# Tuning an antibody Fv against a DUF4258 domain protein

The target is a DUF4258 domain-containing protein from Acidiferrobacter sp. SPIII_3: MDCSEVKFSGHAVQRMFERDIPKAAIMAIINNGEIIQHYPSGVSVLILGFAGNRPLHVVVARLPEGGTCLVVTTYVPDPQIWSDDYRSRRTP

The starting binder is an antibody Fv, numbered sequentially along each chain: VH: EVQLVESGGGLVKPGGSLRLSCAASGYNFDDSELHWVRQAPGKGLEWIGYIFILIDYTHYNEKFKTRFTISVDKAKNSAYLQMNSLRAEDTAVYYCTRREFGKLEFTYWGQGTLVTVSS VL: DIQMTQSPSSLSASVGDRVTITCRASEDIERLLAWYQQKPGKVPKLLIYDAARLQTGVPSRFSGTGSGTDYTLTISSLQPEDVATYFCQQSKKAPETFGQGTKLEIK

The two are predicted to dock like this:
Amino acid sequence: MDCSEVKFSGHAVQRMFERDIPKAAIMAIINNGEIIQHYPSGVSVLILGFAGNRPLHVVVARLPEGGTCLVVTTYVPDPQIWSDDYRSRRTP
Amino acid sequence: EVQLVESGGGLVKPGGSLRLSCAASGYNFDDSELHWVRQAPGKGLEWIGYIFILIDYTHYNEKFKTRFTISVDKAKNSAYLQMNSLRAEDTAVYYCTRREFGKLEFTYWGQGTLVTVSS
Amino acid sequence: DIQMTQSPSSLSASVGDRVTITCRASEDIERLLAWYQQKPGKVPKLLIYDAARLQTGVPSRFSGTGSGTDYTLTISSLQPEDVATYFCQQSKKAPETFGQGTKLEIK
Repeated sequence: MDCSEVKFSGHAVQRMFERDIPKAAIMAIINNGEIIQHYPSGVSVLILGFAGNRPLHVVVARLPEGGTCLVVTTYVPDPQIWSDDYRSRRTP
Repeated sequence: EVQLVESGGGLVKPGGSLRLSCAASGYNFDDSELHWVRQAPGKGLEWIGYIFILIDYTHYNEKFKTRFTISVDKAKNSAYLQMNSLRAEDTAVYYCTRREFGKLEFTYWGQGTLVTVSS
Repeated sequence: DIQMTQSPSSLSASVGDRVTITCRASEDIERLLAWYQQKPGKVPKLLIYDAARLQTGVPSRFSGTGSGTDYTLTISSLQPEDVATYFCQQSKKAPETFGQGTKLEIK
């Protein structure tokens, strides 16, 4: 994802603190991670990346007229919801 | 407890304007999307649009884009739907609904406010 | 726009019956589908998200399945409190769209 500036929402900072996710890991995932879902409005995406062996999902929004990206939230994908490669929701 | 309360509905003549309000409480207002959805009497649900409050970004169903405007007042924890050039077909119950970041479903709904557009 | 078509438009069933309601999307929605229950005079209530995930507090008699364009809501044993209109909703692409609804009644 190509961002000229990255900002973090208060929600994202709270989640990063609660889940022990360093800012550097999020920055690496934004730059090098895989976009696995586009949200319906087209302004935000779900990115898969890894901090070491730890899978992370990062929700990032981008303003269409700006180069600013906002980290909206982040979490460790729940293996009961997500496939073994963390890219797809499981079929029950 | 998350609560959403719509207000400002009523009777309006065709061609008129009305502003609906959605007062939010029980969560950090900035930390979500706020959507407007309507339901004509005896009909299904129709998505109008939303605001991504953190970045002041709106996106509309093209059907409404020229007549309806979504805005917020963060100090009042409130969202608004400004409706202009109203038509009889705009008669509906109008809901605001919150969508949590990273989710796709609408979990939290207000009680709705009725707008009647009639001569 | 992605069109969502529900079937049937209405149905009547007896307490204890297995009920199925279908929802077809005009294009692949990748299981990004939710089901809502709307009881008379009430607001919509989320039942199922991600095609098959049960929302917290929803009875286990409700289940969802499907992929691609074809999705099903099932009530395994109908209860009197299940009288409602049921809607599907896609979240693959804006504008987000709902099925026209299925009105469920008790015989």

Heavy CDR-H2 covers a hydrophobic patch formed by target V43, A61, L63, L70 and V72, while CDR-H3 reaches target H11, Y39 and T73. Light CDR-L3 meets the loop at target P40, and CDR-L1 and CDR-L2 face target Q80, I81 and the tail from R89 to P92.

All structures and binding changes here are computational predictions, not experimental observations. Each trial modifies the parent, the best design up to that point.

## The rim and CDR-L2

Trial 1 makes heavy D31->Y / light R53->Y / light A94->E, and the binder is predicted to hold the target far less strongly. In the parent, heavy D31 rests against target H11, light R53 hydrogen-bonds to the backbone of target Q80 and I81, and light A94 forms a backbone hydrogen bond with target P40. All three replacements are bulky or charged, but the variant has no reliable pose to show which is responsible.

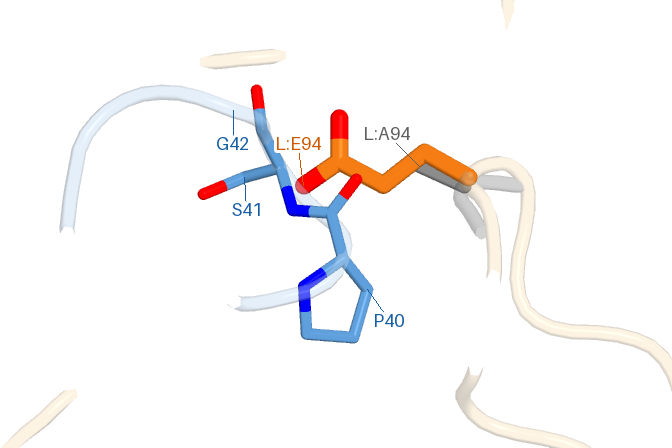
Light A94->E overlaid on the parent's pose near target P40, S41 and G42, with the old side chain gray, the new one orange and the target blue. The close-ups each come from a single predicted structure, whose polar contacts are dashed; a bond that most other predictions lack is treated as absent in the text.

In trial 2, heavy T58->I / light R53->F shows a gain in predicted affinity over the parent. Heavy position 58 makes no lasting target contact either way. Light F53 gives up the arginine's hydrogen bonds and lies against target I81 and P92, nonpolar surfaces that suit an aromatic ring. That is the likelier source of the gain, though it is not isolated. Both substitutions are carried forward.

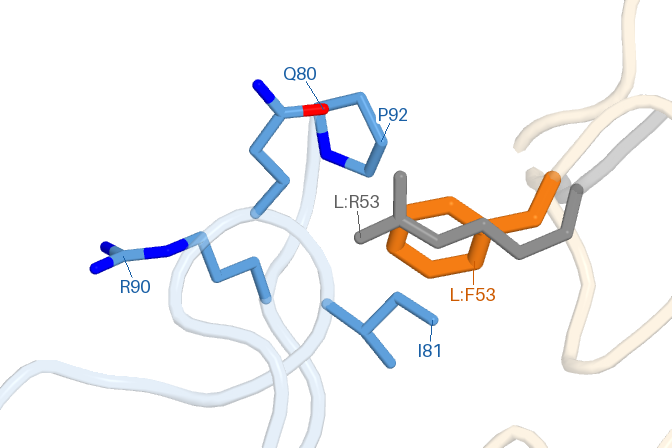
Light R53->F with target Q80, I81, R90 and P92.

## The heavy chain's hydrophobic face

Trial 3, heavy D30->T / heavy F101->N, is expected to bind far worse than the parent. Heavy D30 has no stable contact, whereas F101 in CDR-H3 covers target H11, V72 and T73. No dependable pose emerges, but a small polar amide is plausibly a poor cover for that surface.

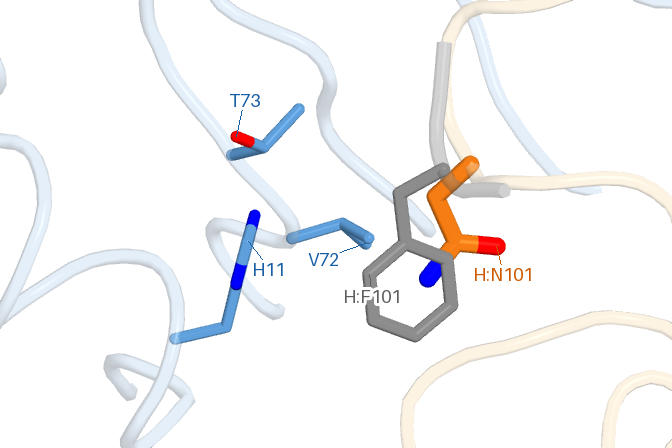
Heavy F101->N with target H11, V72 and T73.

With heavy F52->T / heavy L54->V / heavy I55->D, trial 4 is predicted to bind far less strongly. In the parent, heavy F52 touches target V43, A61 and V72, heavy L54 touches target L70, and heavy I55 touches target L63. The variant cannot be placed with confidence. Removing a ring and putting a carboxylate against a hydrophobic patch are both likely to be costly.

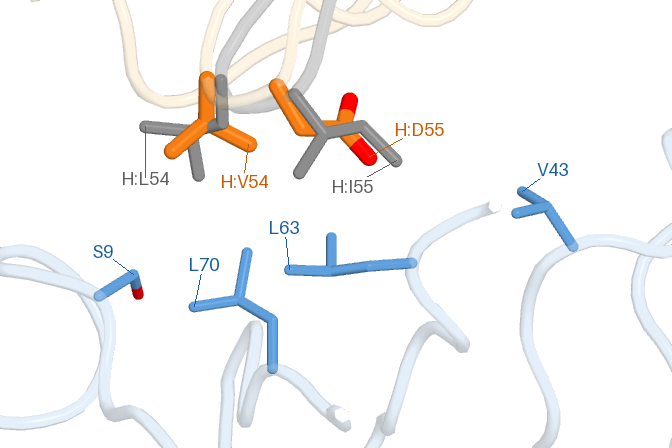
Heavy I55->D and L54->V overlaid on the parent's pose, with target S9, V43, L63 and L70.

In trial 5, heavy I55->L / light F53->N shows a loss of predicted affinity. Heavy L55 keeps target L63 and adds L70, but light N53 only grazes target Q80 and I81, where the ring covered I81 and P92. Heavy F52 also leaves target V43, and backbone hydrogen bonds from heavy G102 to target Y39 and from light A94 to target P40 disappear. The lost nonpolar cover at light 53 is a reasonable suspect.

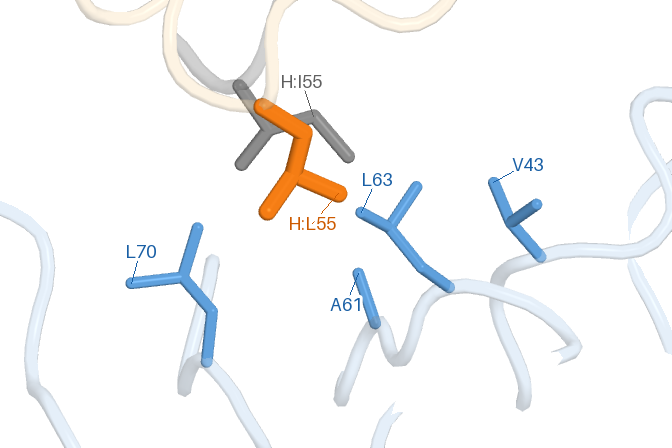
Heavy I55->L with target V43, A61, L63 and L70.

## CDR-L1 and the target's tail

Trial 6, light E30->D / light R31->L / light L32->D, is expected to bind better than the parent. Light E30 has no stable contact, while D30 makes a backbone hydrogen bond with target R89. Light L31 keeps the arginine's contact with target T91 and adds R89. Light D32 turns a nonpolar contact with target R89 into a salt bridge, joining the one from light D50.

Removing a positive charge and adding a negative one beside an arginine-bearing tail makes electrostatic sense, and seems to outweigh heavy F52 slipping off target V43. All three substitutions enter the parent.

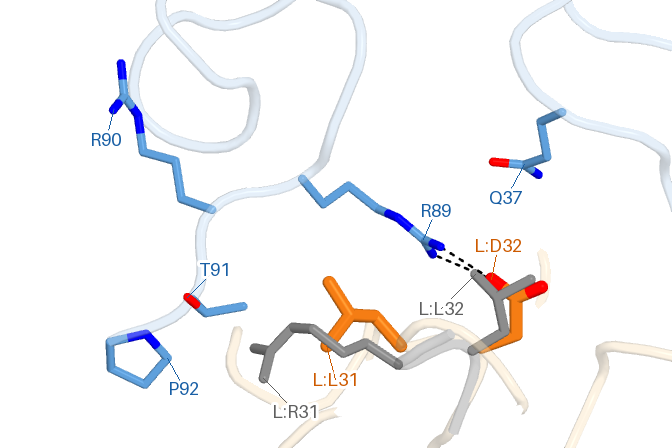
Light R31->L and L32->D with target Q37, R89, R90, T91 and P92.

## Around target P40

Trial 7 makes heavy D31->N / heavy R99->T / light E96->I, and binding is predicted to be far weaker. In the parent, heavy D31 meets target H11, heavy R99 just brushes target P40, and light E96 lies against that proline. Three charges vanish together and no trustworthy pose remains, so the cause cannot be assigned.

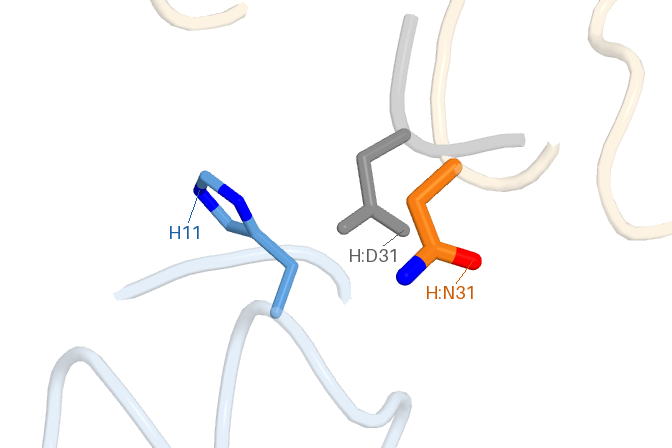
Heavy D31->N overlaid on the parent's pose beside target H11.

In trial 8, heavy R99->M / light F53->I shows a large loss of predicted affinity, again without a reliable pose. A branched isoleucine may cover target I81 less well than the flat ring does. Alternatively, heavy R99 may support the binder's own loops, since its marginal contact with target P40 explains little.

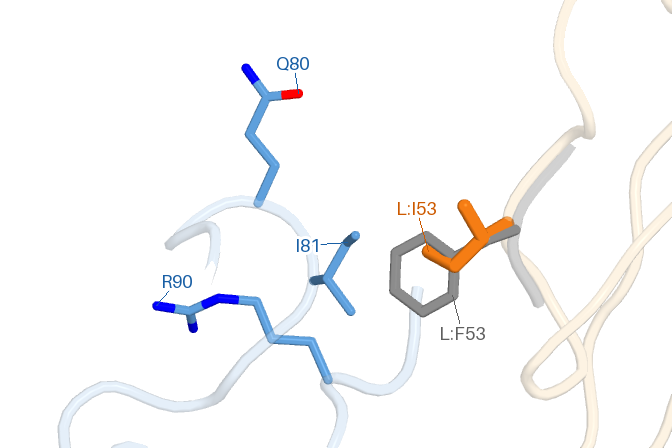
Light F53->I with target Q80, I81 and R90.

## CDR-H3 and the light-chain loops

Trial 9, heavy F101->L / light L31->N / light D32->Y, is expected to bind far worse than the parent. Heavy L101 keeps target H11 and V72 but not T73, and heavy G102 loses its hydrogen bond to target Y39. Light N31 lets go of target R89 and T91. Light Y32 hydrogen-bonds to target Q37 and still touches R89, but the salt bridge is gone, as is light D30's bond to R89. The weakened hold on the tail may matter most.

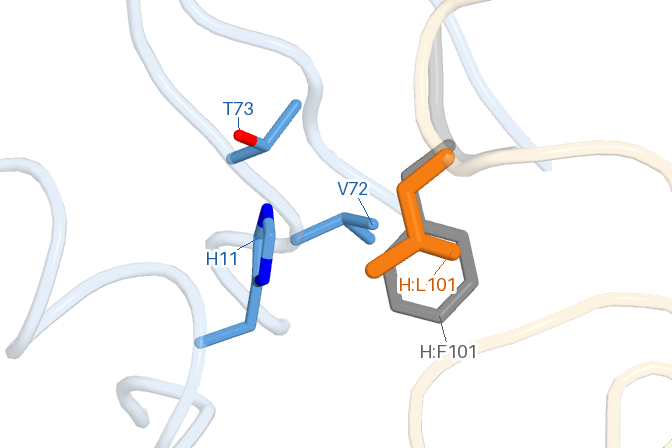
Heavy F101->L with target H11, V72 and T73.

With light A52->P / light K93->Y, trial 10 is predicted to bind less strongly. Light 52 still touches target P92, and light 93 still only skims target P40. The contacts do not explain the drop, though proline could strain CDR-L2.

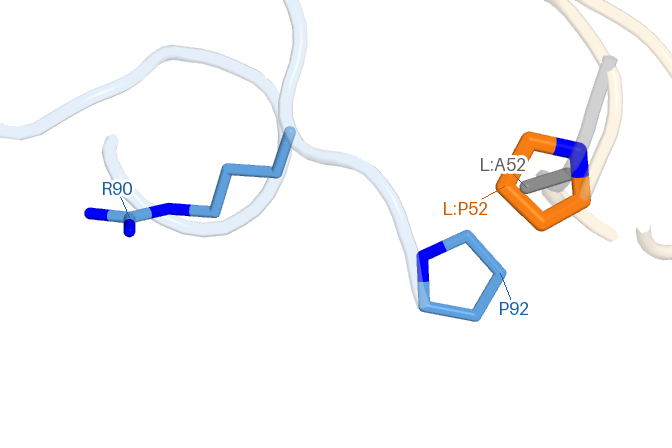
Light A52->P with target R90 and P92.

In trial 11, light L31->W / light D32->Q / light E96->M shows a large loss of predicted affinity. Light W31 shifts from target R89 and T91 to R90, T91 and P92. Neutral light Q32 loses the salt bridge, and light D30 loses its bond to target R89. Light M96 stays against target P40, and heavy F52 regains target V43. Broader contact along the tail apparently cannot replace the hold on R89.

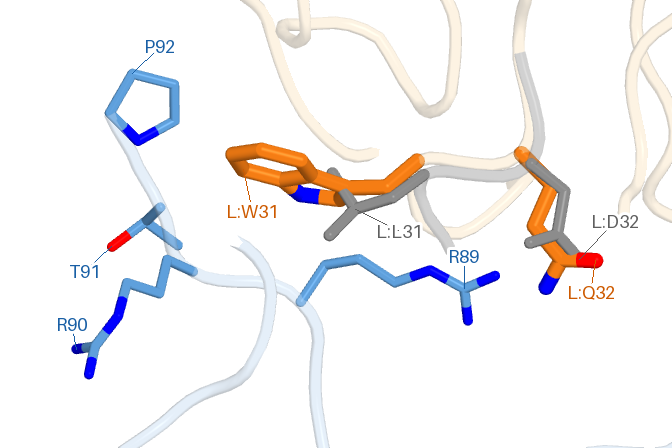
Light L31->W and D32->Q with target R89, R90, T91 and P92.

Trial 12, heavy L54->I / heavy F101->N / light D32->E, is expected to bind far worse and gives no credible pose. The substitutions at heavy 54, beside target L70, and light 32, paired with target R89, both conserve chemistry. Suspicion therefore falls on placing asparagine against target H11 and V72, as in trial 3, although the longer glutamate could also misplace its charge.

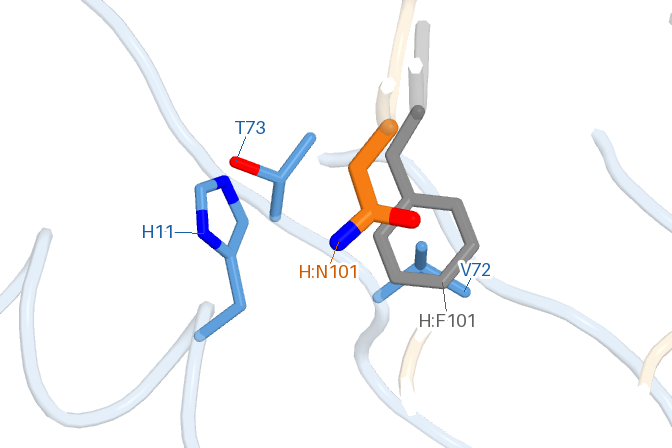
Heavy F101->N beside target H11, V72 and T73.

## CDR-H2 and CDR-H3 together

Trial 13 makes heavy I53->L / heavy L54->V / heavy F101->L, and the binder is predicted to hold the target more strongly. Heavy 53 stays clear of the target, heavy V54 keeps target L70, and heavy L101 keeps target H11 and V72 while releasing T73. Nearby, heavy F52 trades target A61 for V43, heavy I55 gains target L70, and heavy H59 reaches target S41.

The smaller hydrophobic side chains may let the heavy chain settle more closely, and all three substitutions are kept. Heavy V54 and L101 also appear in trials 4 and 9, which suggests that their companions caused those losses.

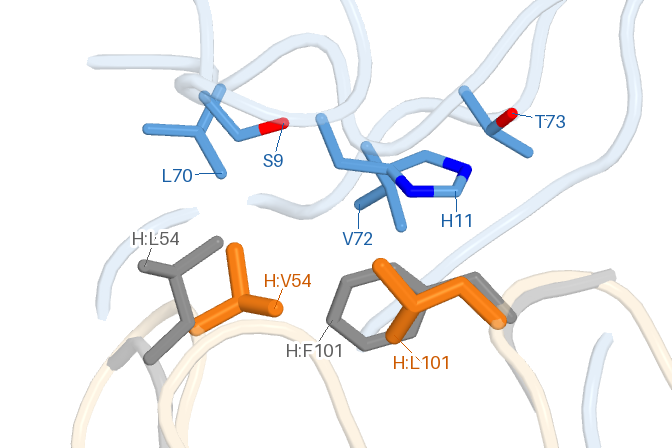
Heavy F101->L and L54->V with target S9, H11, L70, V72 and T73.

## Target R89 and Y39

In trial 14, heavy Y50->S / light L31->W / light D50->E shows a large loss of predicted affinity. Heavy S50 is too short to keep the tyrosine's hydrogen bond and packing with target S41. Light E50 preserves its salt bridge to target R89. Light W31 adds target P92, yet the backbone hydrogen bonds of light 30 and 31 to R89 vanish, along with light D32's salt bridge. Either damaged region could account for the result.

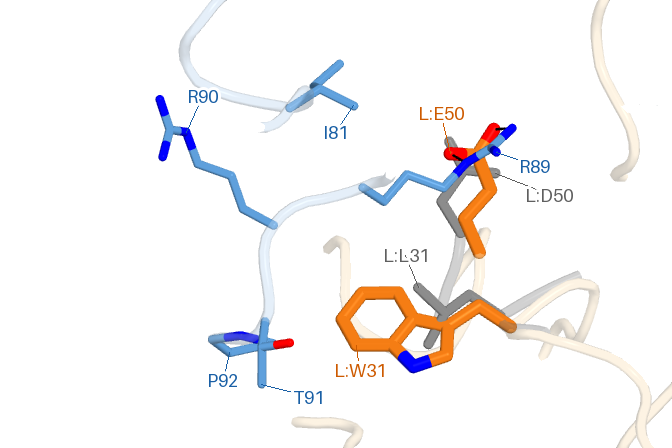
Light L31->W and D50->E with target I81, R89, R90, T91 and P92.

Trial 15, light D30->N / light L31->N / light D32->Y, is expected to bind far worse than the parent. Light N30 loses target R89, light N31 only skims the tail, and light Y32 again exchanges the salt bridge for a hydrogen bond to target Q37. New contacts from light F53 to target Q80 and light A94 to target P40 do not compensate. With only CDR-L1 altered, this is the clearest evidence for that loop's importance.

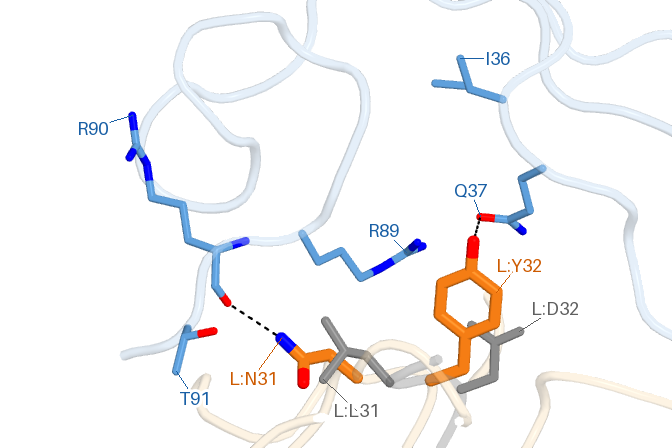
Light L31->N and D32->Y with target I36, Q37, R89, R90 and T91.

With heavy L101->F / light D30->T / light D32->Y, trial 16 is predicted to bind far less strongly. Heavy F101 recovers target T73, and a few other contacts appear, though heavy L104 leaves target P40. Light Y32 again reaches target Q37 without a salt bridge, light 30 and 31 lose their hydrogen bonds to target R89, and light L31 leaves target T91. Earlier parents carry heavy F101, so CDR-L1 is the likelier culprit.

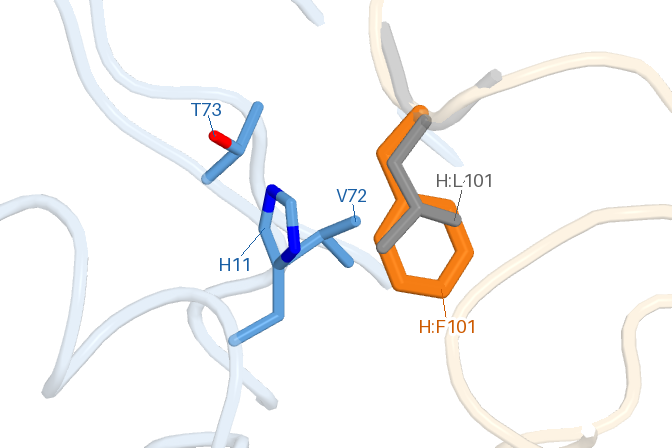
Heavy L101->F with target H11, V72 and T73.

In trial 17, heavy G102->I / light L31->E / light F53->D shows a large loss of predicted affinity, with no reliable pose. Heavy G102 makes a backbone hydrogen bond to target Y39, where a branched side chain may not fit. The light substitutions put acids in place of hydrophobic contacts with target T91 and I81, so negative charge probably helps only where it can pair precisely.

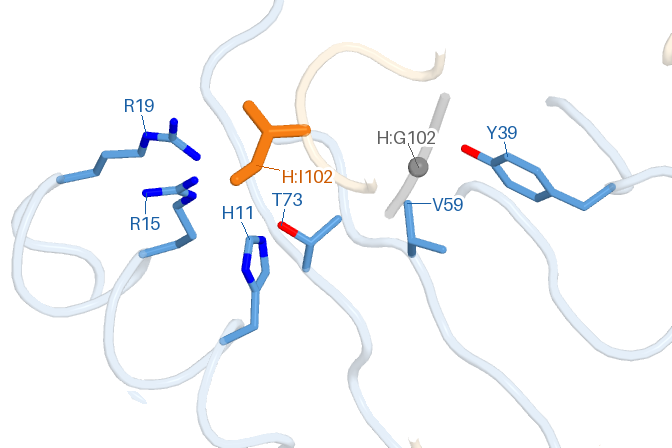
Heavy G102->I overlaid on the parent's pose, with target H11, R15, R19, Y39, V59 and T73.

## What the target wants

The best design is that of trial 13, which has a confidently modelled interface and is predicted to bind far better than the start: VH: EVQLVESGGGLVKPGGSLRLSCAASGYNFDDSELHWVRQAPGKGLEWIGYIFLVIDYIHYNEKFKTRFTISVDKAKNSAYLQMNSLRAEDTAVYYCTRRELGKLEFTYWGQGTLVTVSS VL: DIQMTQSPSSLSASVGDRVTITCRASEDIDLDLAWYQQKPGKVPKLLIYDAAFLQTGVPSRFSGTGSGTDYTLTISSLQPEDVATYFCQQSKKAPETFGQGTKLEIK

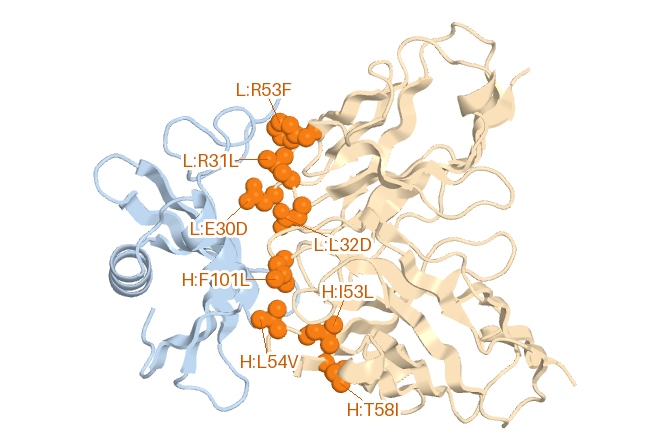
The final complex, with the target pale blue, the binder pale orange and side chains that differ from the start as orange spheres.

The predictions favor an acidic pocket for target R89, built from aspartates at light 32 and 50 and supported by backbone hydrogen bonds involving light D30 and L31. Every trial that replaces light D32 fares far worse, though always alongside other substitutions. They also favor leucine at light 31 against target T91, and phenylalanine at light 53 against target I81.

On the heavy chain, they favor hydrophobic side chains at 52, 54 and 55 over the target patch from V43 to V72, and leucine or phenylalanine at 101 against target H11 and V72. Around target Y39 to S41, they support keeping heavy Y50, R99 and G102 and light A94 and E96, though none is tested alone.

The changes they disfavor are polar or charged residues on the hydrophobic contacts, bulky aromatics at light 31 or 32, and new contacts gained at the expense of target R89.